# Designing a minibinder for Mycoplasma YbeY

This site on the Mycoplasma endoribonuclease YbeY poses a mixed chemical problem. Hydrophobic side chains lie among charged groups and exposed backbone, so a binder must cover greasy patches while finding partners for the polar atoms it takes out of water.

Target sequence: MHLSILNPLSYPLPPTLYDRLEVIYAHLKERFLIPDCEVELAIVHEEEIRRLNATYRNQDKVTDVLSFPVKTESHESFLGAIYFCYSEVINRNEDFLSGFCYLFIHSFLHLLGYEHSEEMFSLQDEIFSKFF

The binder has 78 residues and meets the target with two helices and a C-terminal loop.

Starting sequence: DDDDDDDDDDEEEEIEMIIAFLELLKAFDKIAKRMKAAAKSLGNPELQELYEALLKLYEAIVDLRYGMGDAVFEFAKV

Here is the predicted structure of the unmutated complex.
């Protein structure tokens, strides 16, 4: 498995989260022909994601997710990092598991170089519907 | 021009460093979880202070990695 999930604040997570992310990751890997590489997921407090958003996007505000892609040449080893704001996932979704996975798919497309567009949003919804 | 050090080798070194930082963050994650549990279980204010210091160090390592990986990391997205 090449999904590294960091949860230093020990937020409670659904017990099936890791398995569901692995199934989604396997689909993404096959669909987009991604090599077996590292993907970092971090679950953080709203203060930390606000700090990162301010530092790296000049947006001093909380967001539910924040992605740090790497150059395509590096994808053989590392695809990038995705930060999830725990409280925002809880607050913006009736179901944590599906909400987290939806944001994972969204952010994974950013790691692949997609920008916000009708194509990206249609693609993430299509992929999400396969698992939920 | 006389760059006998292959550019591929330099890029591979930066990626290896980024992954080494990931392994360090994973180790910090494990330590942080155990320190938080111990501080709560024992009611020990010194352990709570160490846990909070560890979280600050974790944040600094995150920033250091993005600074050192500047040539490899792309613009952050939401």
């Amino acid at each position: 498995m090449h999904l590294s999930i960091l949860n230093p604040l020990s937020y409670p997570l659904p017990p099936t989260l890791y398995d569901r992310l692995e199934v989604i990751y396997a689909h993404l890997k096959e669909r987009f022909l991604i090599p077996d590489c590292e993907v970092e997921l971090a679950i953080v407090h709203e203060e930390e994601i606000r700090r990162l958003n301010a530092t790296y996007r000049n947006q001093d505000k909380v967001t539910d997710v924040l992605s740090f892609p790497v150059k395509t040449e590096s994808h053989e080893s590392f695809l990038g990092a995705i930060y999830f704001c725990y409280s925002e996932v809880i607050n913006r979704n009736e179901d944590f598991l599906s909400g987290f996975c939806y944001l994972f798919i969204h952010s994974f497309l950013h790691l692949l170089g997609y920008e916000h567009s009708e194509e990206m949003f249609s693609l993430q919804d299509e992929i999400f519907s396969k698992f939920f | 021009d006389d760059d006998d050090d292959d550019d591929d080798d330099d890029e591979e070194e930066e990626i290896e460093m980024i992954i080494a930082f990931l392994e360090l963050l994973k180790a910090f994650d494990k330590i942080a979880k155990r320190m938080k549990a111990a501080a709560k279980s024992l009611g020990n204010p010194e352990l709570q202070e160490l846990y909070e210091a560890l979280l600050k160090l974790y944040e600094a390592i995150v920033d250091l990695r993005y600074g050192m990986g500047d040539a490899v990391f792309e613009f952050a997205k939401v």

Nothing here is assayed: every structure and every effect on binding is a model's prediction. A script chooses the changes, and each design is compared with the parent sequence, meaning the best one so far.

## Y51F

Q: Please excuse the basic question, but what does Y51F do to affinity?

A: It reduces predicted affinity. Binder Tyr51, in helix 2, hydrogen-bonds to the backbone of target Pro8. Phenylalanine lacks the hydroxyl and only grazes target Pro8 and Leu9, so the missing bond is the likely cost. Tyrosine stays.

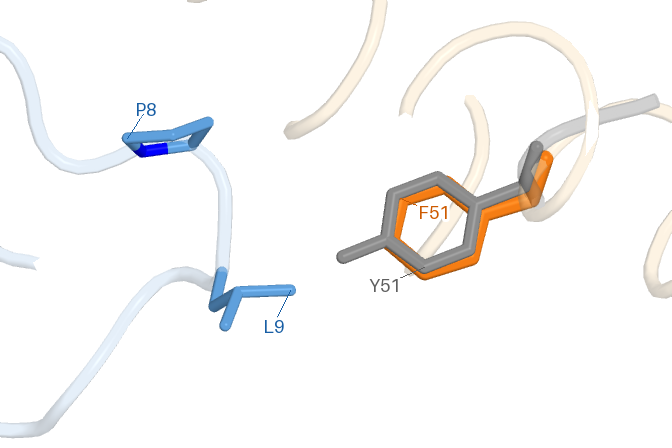
Y51F beside target Pro8 and Leu9, with the old side chain gray, the new one orange and target residues blue. Throughout, dashed lines are the polar contacts of just the one model drawn; a bond that most other predictions lack is treated as absent in the text.

## G67T

Q: If G67T were the only difference from the parent sequence, would binding remain the same?

A: No, it is predicted to increase. Neither residue at this helix 2 position keeps a target contact, but binder Phe75 now packs against target Arg57, and the backbone of binder Ala76 hydrogen-bonds to it. Replacing flexible glycine may help position the loop. G67T is carried forward.

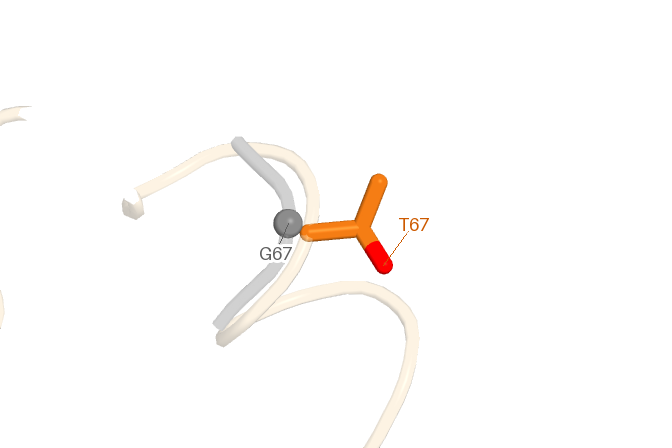
G67T, with no target residue near enough to draw.

## R65I/V72A

Q: Is R65I/V72A expected to be affinity-enhancing or affinity-reducing?

A: Expected to be strongly reducing. In binder helix 2, Ile65 cannot make arginine's salt bridge to target Glu40. Binder Ala72 keeps the backbone hydrogen bond to target Lys71 but loses valine's packing against target Val70. Either loss could matter, and both changes are dropped.

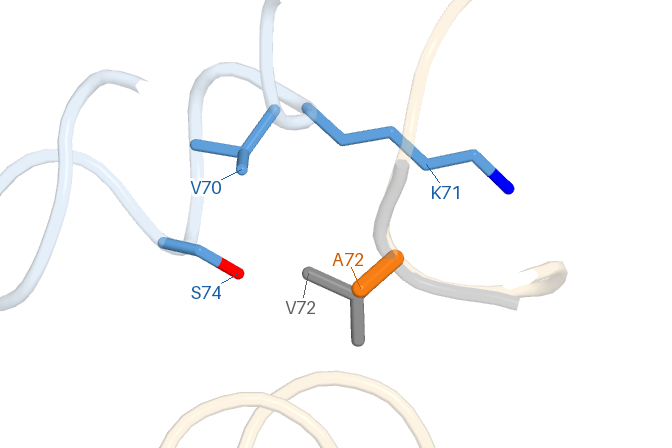
V72A beside target Val70, Lys71 and Ser74.

## I15Y/E59N

Q: What happens to binding if we go with I15Y/E59N?

A: It is predicted to improve. In binder helix 1, Ile15 rests against target Ser74 alone. Tyrosine also reaches target Val70, Glu76 and Phe78, hydrogen-bonding to the backbone of the last two. In helix 2, binder Asn59 stays against target Glu48 without glutamate's negative charge. Broader contact and reduced repulsion may both help, though their shares are unknown. Both changes join G67T in the parent sequence.

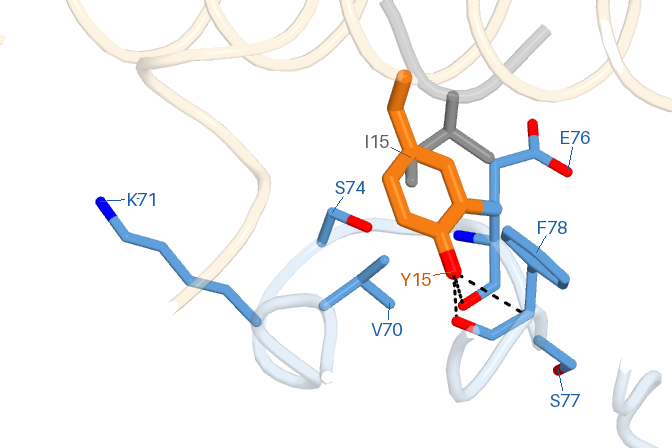
I15Y among target Val70, Ser74, Glu76 and Phe78.

## Y58F

Q: Categorise Y58F: affinity-enhancing, affinity-reducing or affinity-neutral.

A: Affinity-reducing, by prediction. The binder's helix 2 ring still lies against target Pro8 and now meets target Leu6, while binder Leu22 loses touch with target Glu38. These contacts do not clearly explain why the hydroxyl is favored. Binder Tyr58 stays.

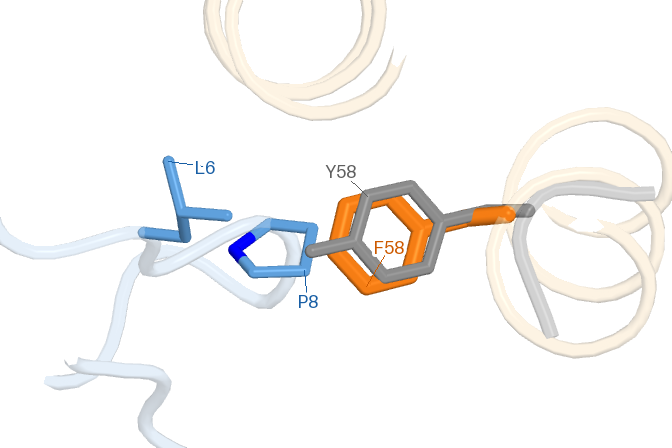
Y58F beside target Leu6 and Pro8.

## L25K/Y66L

Q: A basic question, but what does L25K/Y66L do to affinity?

A: It greatly reduces predicted affinity. The binder cannot be placed reliably, so only the old contacts offer clues. Binder Tyr66, in helix 2, nestles among target Tyr56, Phe68 and Tyr83, while binder Leu25, in helix 1, skims target Leu6 and Glu40. Removing the ring, or putting a charge in leucine's place, could disturb packing. Neither change is kept.

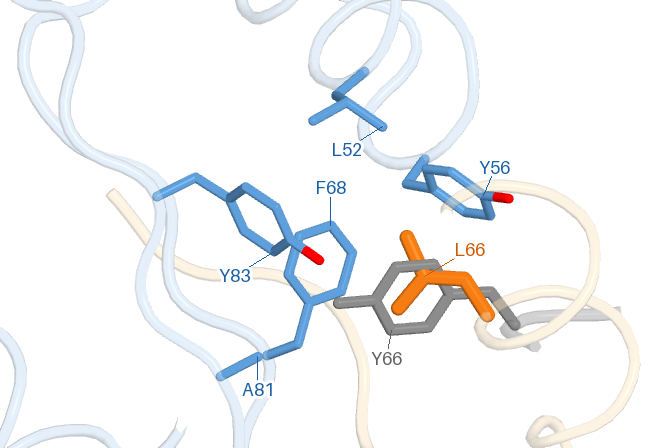
Y66L with target Leu52, Tyr56, Phe68, Ala81 and Tyr83.

## L25K/A71K

Q: If L25K/A71K were the only difference from the parent sequence, would binding remain the same?

A: No, it is predicted to decrease sharply. Binder Lys25 gains a salt bridge to target Glu40 and a hydrogen bond to target Tyr83, and position 71 in binder helix 2 keeps its backbone bond. However, binder Tyr15 loses packing with target Val70 and Glu76, and binder Asp63 loses its bond to target Tyr56. The new polar contacts may not repay these losses or the cost of taking lysine out of water. The pair is dropped.

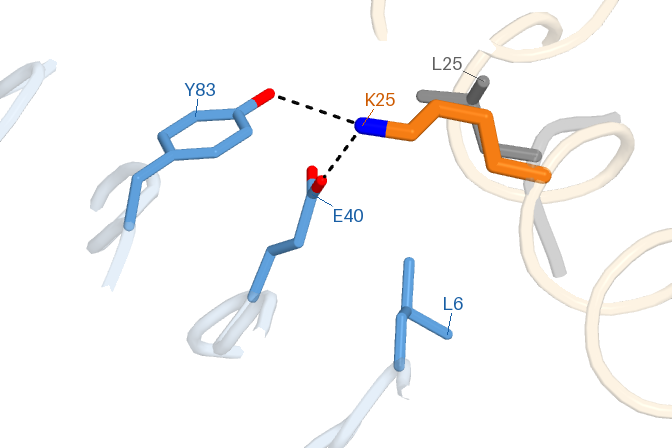
L25K beside target Leu6, Glu40 and Tyr83.

## I18F

Q: Is I18F expected to be affinity-enhancing or affinity-reducing?

A: Expected to be strongly reducing. Either side chain reaches from binder helix 1 to target Phe78. Despite some gains elsewhere, binder Tyr15 loses target Val70 and Ser74, and binder Ala32 loses target Pro8. The bulkier ring may shift the helix. Isoleucine stays.

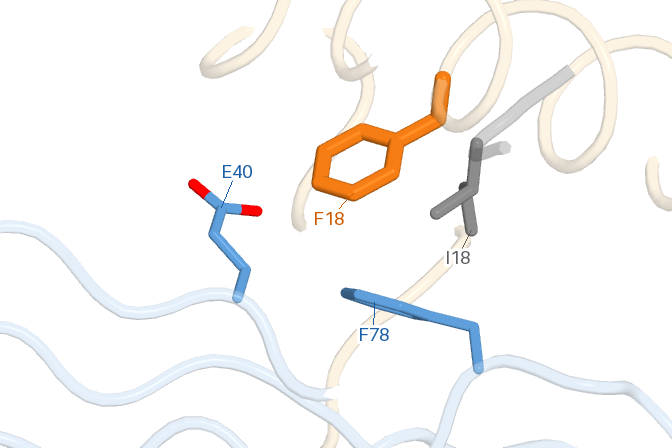
I18F beside target Glu40 and Phe78.

## L55V

Q: What happens to binding if we go with L55V?

A: Nothing really; predicted binding is roughly unchanged. Binder Leu55, in helix 2, covers target Pro8 and Leu9, whereas the shorter valine reaches only the latter. New packing between binder Val62 and target Tyr83 may compensate. The parent sequence keeps leucine.

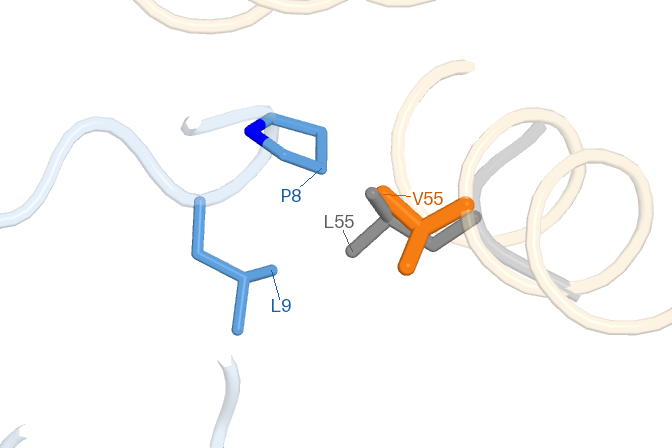
L55V beside target Pro8 and Leu9.

## Y51L/A76S

Q: Categorise Y51L/A76S: affinity-enhancing, affinity-reducing or affinity-neutral.

A: Predicted to be affinity-reducing. Binder Leu51 cannot supply the hydrogen bond to target Pro8. In the binder's loop, Ala76 fits against target Arg57, Leu66 and Phe68, but the more polar serine holds no lasting contact. Neighboring binder Lys77 also loses its backbone bond to target Ser67. Either change could be responsible, and neither is kept.

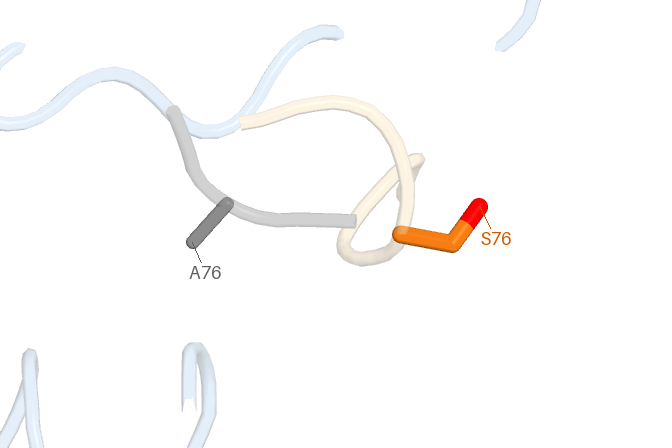
A76S, with the old binder laid onto the new pose and no target residue near enough to draw.

## E12I/A76I

Q: Forgive the simple question, but what does E12I/A76I do to affinity?

A: It reduces predicted affinity. Position 12 in binder helix 1 has no stable target contact either way. Binder Ile76 adds contact with target Tyr56, but binder Lys77 and Val78 lose target Pro69 and Thr63, respectively. Extra bulk may displace the loop, although E12I could also contribute. Both are dropped.

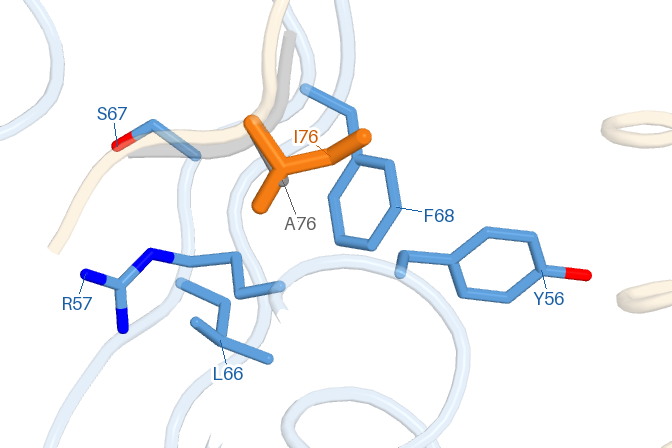
A76I among target Tyr56, Arg57, Leu66, Ser67 and Phe68.

## Y15K

Q: If Y15K were the only difference from the parent sequence, would binding remain the same?

A: Yes, it is predicted to stay about the same. Binder Lys15 gives up tyrosine's backbone bonds and much of its packing, but still meets target Ser74 and forms a salt bridge with target Glu76. Charge pairing seems able to substitute for the ring's contacts. The parent sequence keeps tyrosine.

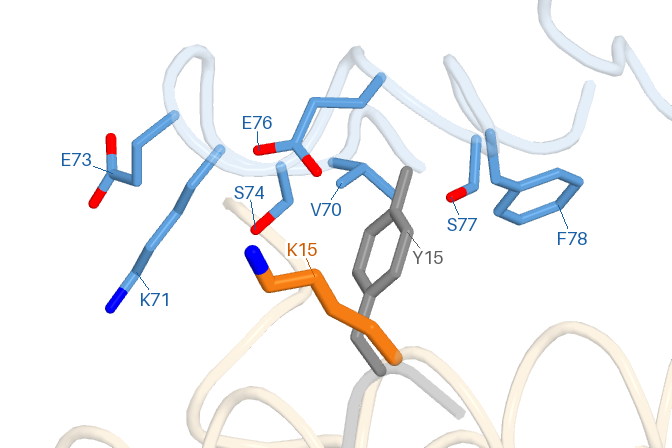
Y15K among target Val70, Ser74, Glu76 and Phe78.

## R65E/E74R

Q: Is R65E/E74R expected to be affinity-enhancing or affinity-reducing?

A: Expected to be strongly reducing. Binder Glu65 puts a negative charge beside target Glu40, turning a salt bridge into repulsion. In the loop, binder Arg74 keeps the backbone bond to target Pro69 and adds packing with target Val70. R65E is therefore the likelier cause, though it is not tested alone. Neither change is kept.

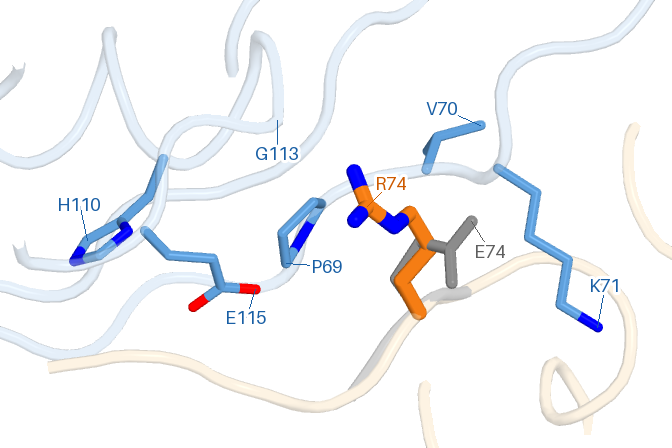
E74R near target Pro69, Val70, Lys71 and Glu115.

## L25A/Y51L

Q: What happens to binding if we go with L25A/Y51L?

A: Predicted binding gets much weaker. Binder Ala25, like leucine, only brushes target Leu6 and Glu40, while binder Leu51 again forfeits the bond to target Pro8. Binder Tyr15 and Lys26 also lose packing. Leucine at 25 may support helix 1 from within the binder, but this pair cannot establish that. Both changes are dropped.

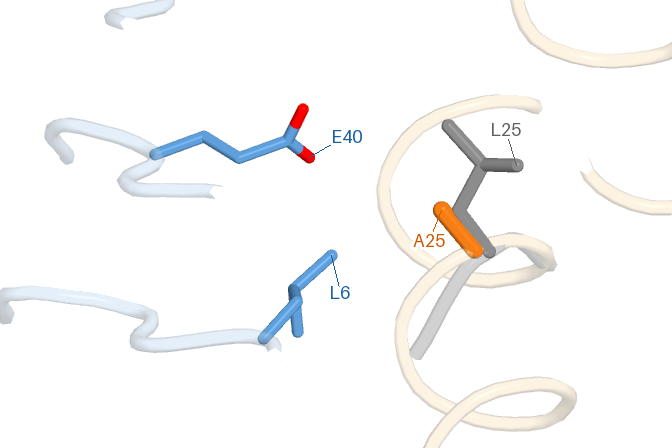
L25A beside target Leu6 and Glu40.

## Y66F

Q: Categorise Y66F: affinity-enhancing, affinity-reducing or affinity-neutral.

A: About affinity-neutral, as modelled. Binder Phe66 loses the hydrogen bond to target Tyr83 but still sits among target Tyr56, Phe68 and Tyr83. The ring appears to matter more than the hydroxyl, although a new bond from binder Asn59 to target Glu48 may offset the loss. The parent sequence keeps tyrosine.

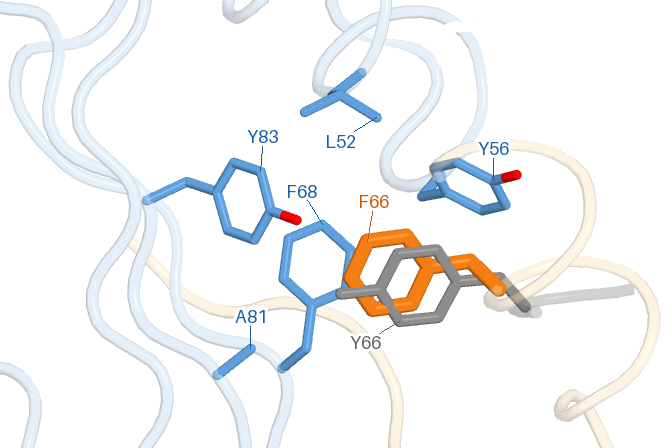
Y66F with target Leu52, Tyr56, Phe68, Ala81 and Tyr83.

## K33F/L55G

Q: Please excuse the basic question, but what does K33F/L55G do to affinity?

A: It greatly reduces predicted affinity. In the parent sequence, Lys33 of helix 1 lies against target Asn7, and binder Leu55 covers target Pro8 and Leu9. This design yields no trustworthy bound arrangement. Glycine removes a packing side chain and may loosen helix 2, while phenylalanine may suit a polar neighbor poorly. The pair is dropped.

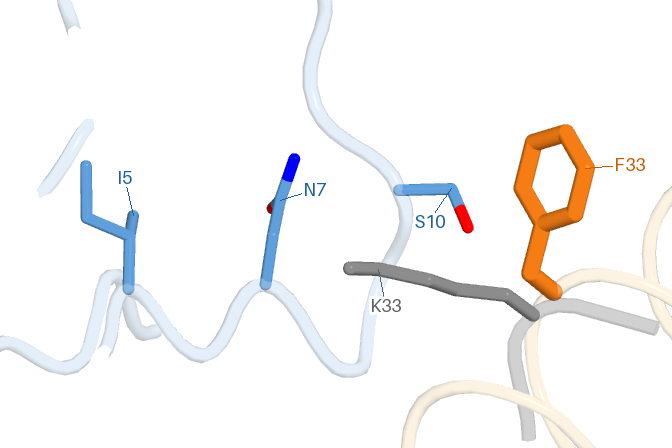
K33F with target Ile5, Asn7 and Ser10.

## E12D/K77R

Q: If E12D/K77R were the only difference from the parent sequence, would binding remain the same?

A: Yes, predicted binding is about the same. Both changes preserve charge. Binder Asp12 has no lasting target contact, and binder Arg77 retains the backbone bond to target Ser67, packing with target His110 and the salt bridge to target Glu115. Either basic residue seems to serve. The parent sequence is unchanged.

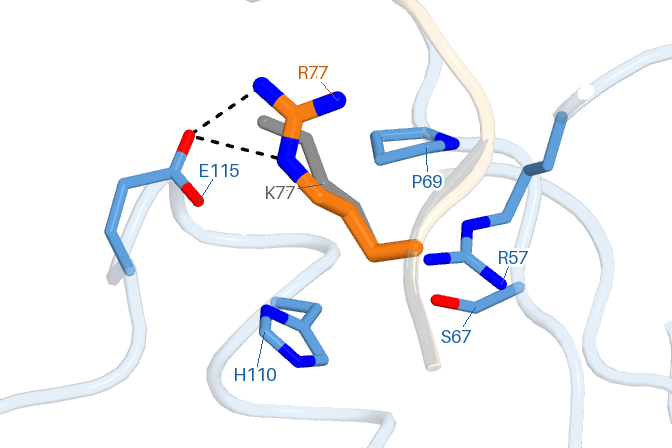
K77R near target Ser67, Pro69, His110 and Glu115.

## E12R/E23A

Q: Is E12R/E23A expected to be affinity-enhancing or affinity-reducing?

A: Expected to be neither. In binder helix 1, Arg12 finds no stable target partner, and Ala23 removes a negative charge near target Glu38. Any relief may be offset by binder Tyr15 losing packing with target Val70 and Phe78. Neither change is carried forward.

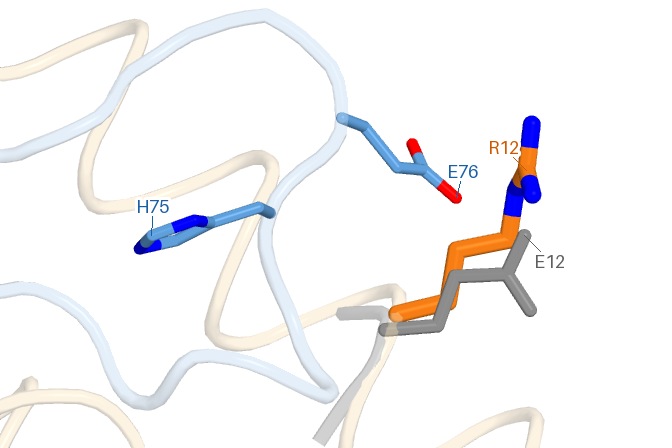
E12R near target His75 and Glu76.

## L55Y

Q: What happens to binding if we go with L55Y?

A: Predicted binding gets weaker. Binder Tyr55 touches target Pro8 and Leu9 just as leucine does, so the contacts leave the decline unexplained. A large ring with a polar tip may fit less comfortably. Leucine stays.

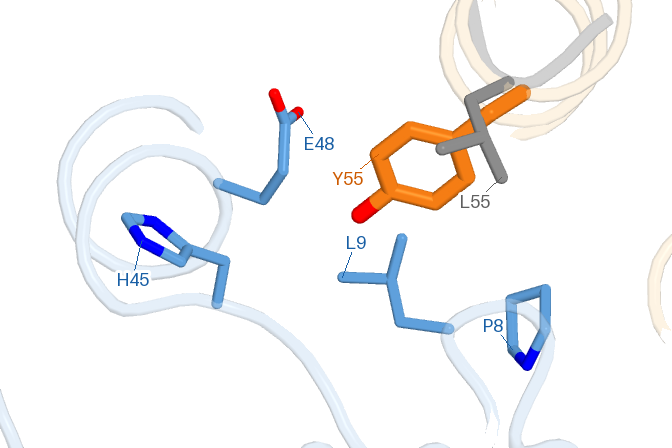
L55Y near target Pro8, Leu9, His45 and Glu48.

## What this target wants from a binder

The best design overall carries I15Y/E59N/G67T. It is predicted to bind far better than the starting sequence, and its interface is modelled with confidence.

Final sequence: DDDDDDDDDDEEEEYEMIIAFLELLKAFDKIAKRMKAAAKSLGNPELQELYEALLKLYNAIVDLRYTMGDAVFEFAKV

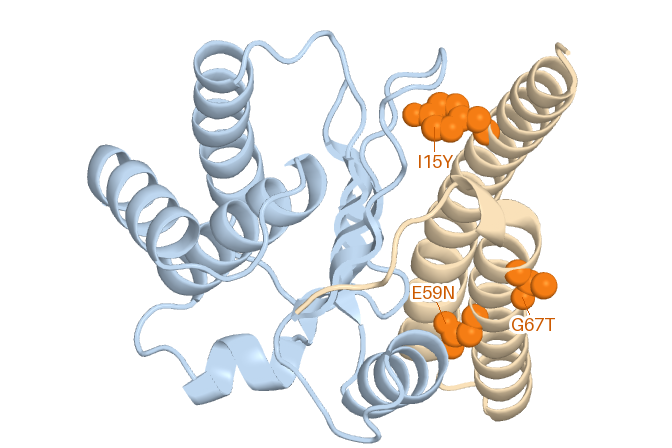
The final complex, with the target pale blue, the binder pale orange and side chains that differ from the start as orange spheres.

In binder helix 1, the predictions favor tyrosine or lysine at 15, facing the target loop around Glu76, and isoleucine over phenylalanine at 18. Binder Leu25 is worth keeping despite its light contact, since every pair that replaces it fares much worse.

In binder helix 2, they favor tyrosines at 51 and 58 and a medium-sized aliphatic residue at 55, all around target Pro8 and Leu9. They also favor an aromatic ring at 66 among the target's own rings, arginine at 65 opposite target Glu40, and neutral asparagine at 59 beside target Glu48, though these three readings rest on paired changes. Threonine is preferred to glycine at 67, apparently for an indirect reason.

In the binder's loop, they favor preserving the backbone bonds along target Ser67 to Lys71, with a small nonpolar residue at 76 and a positive one at 77. Across the interface, the predictions argue against an acid facing target Glu40, extra bulk where a side chain already fits, and new contacts that come at the expense of established ones.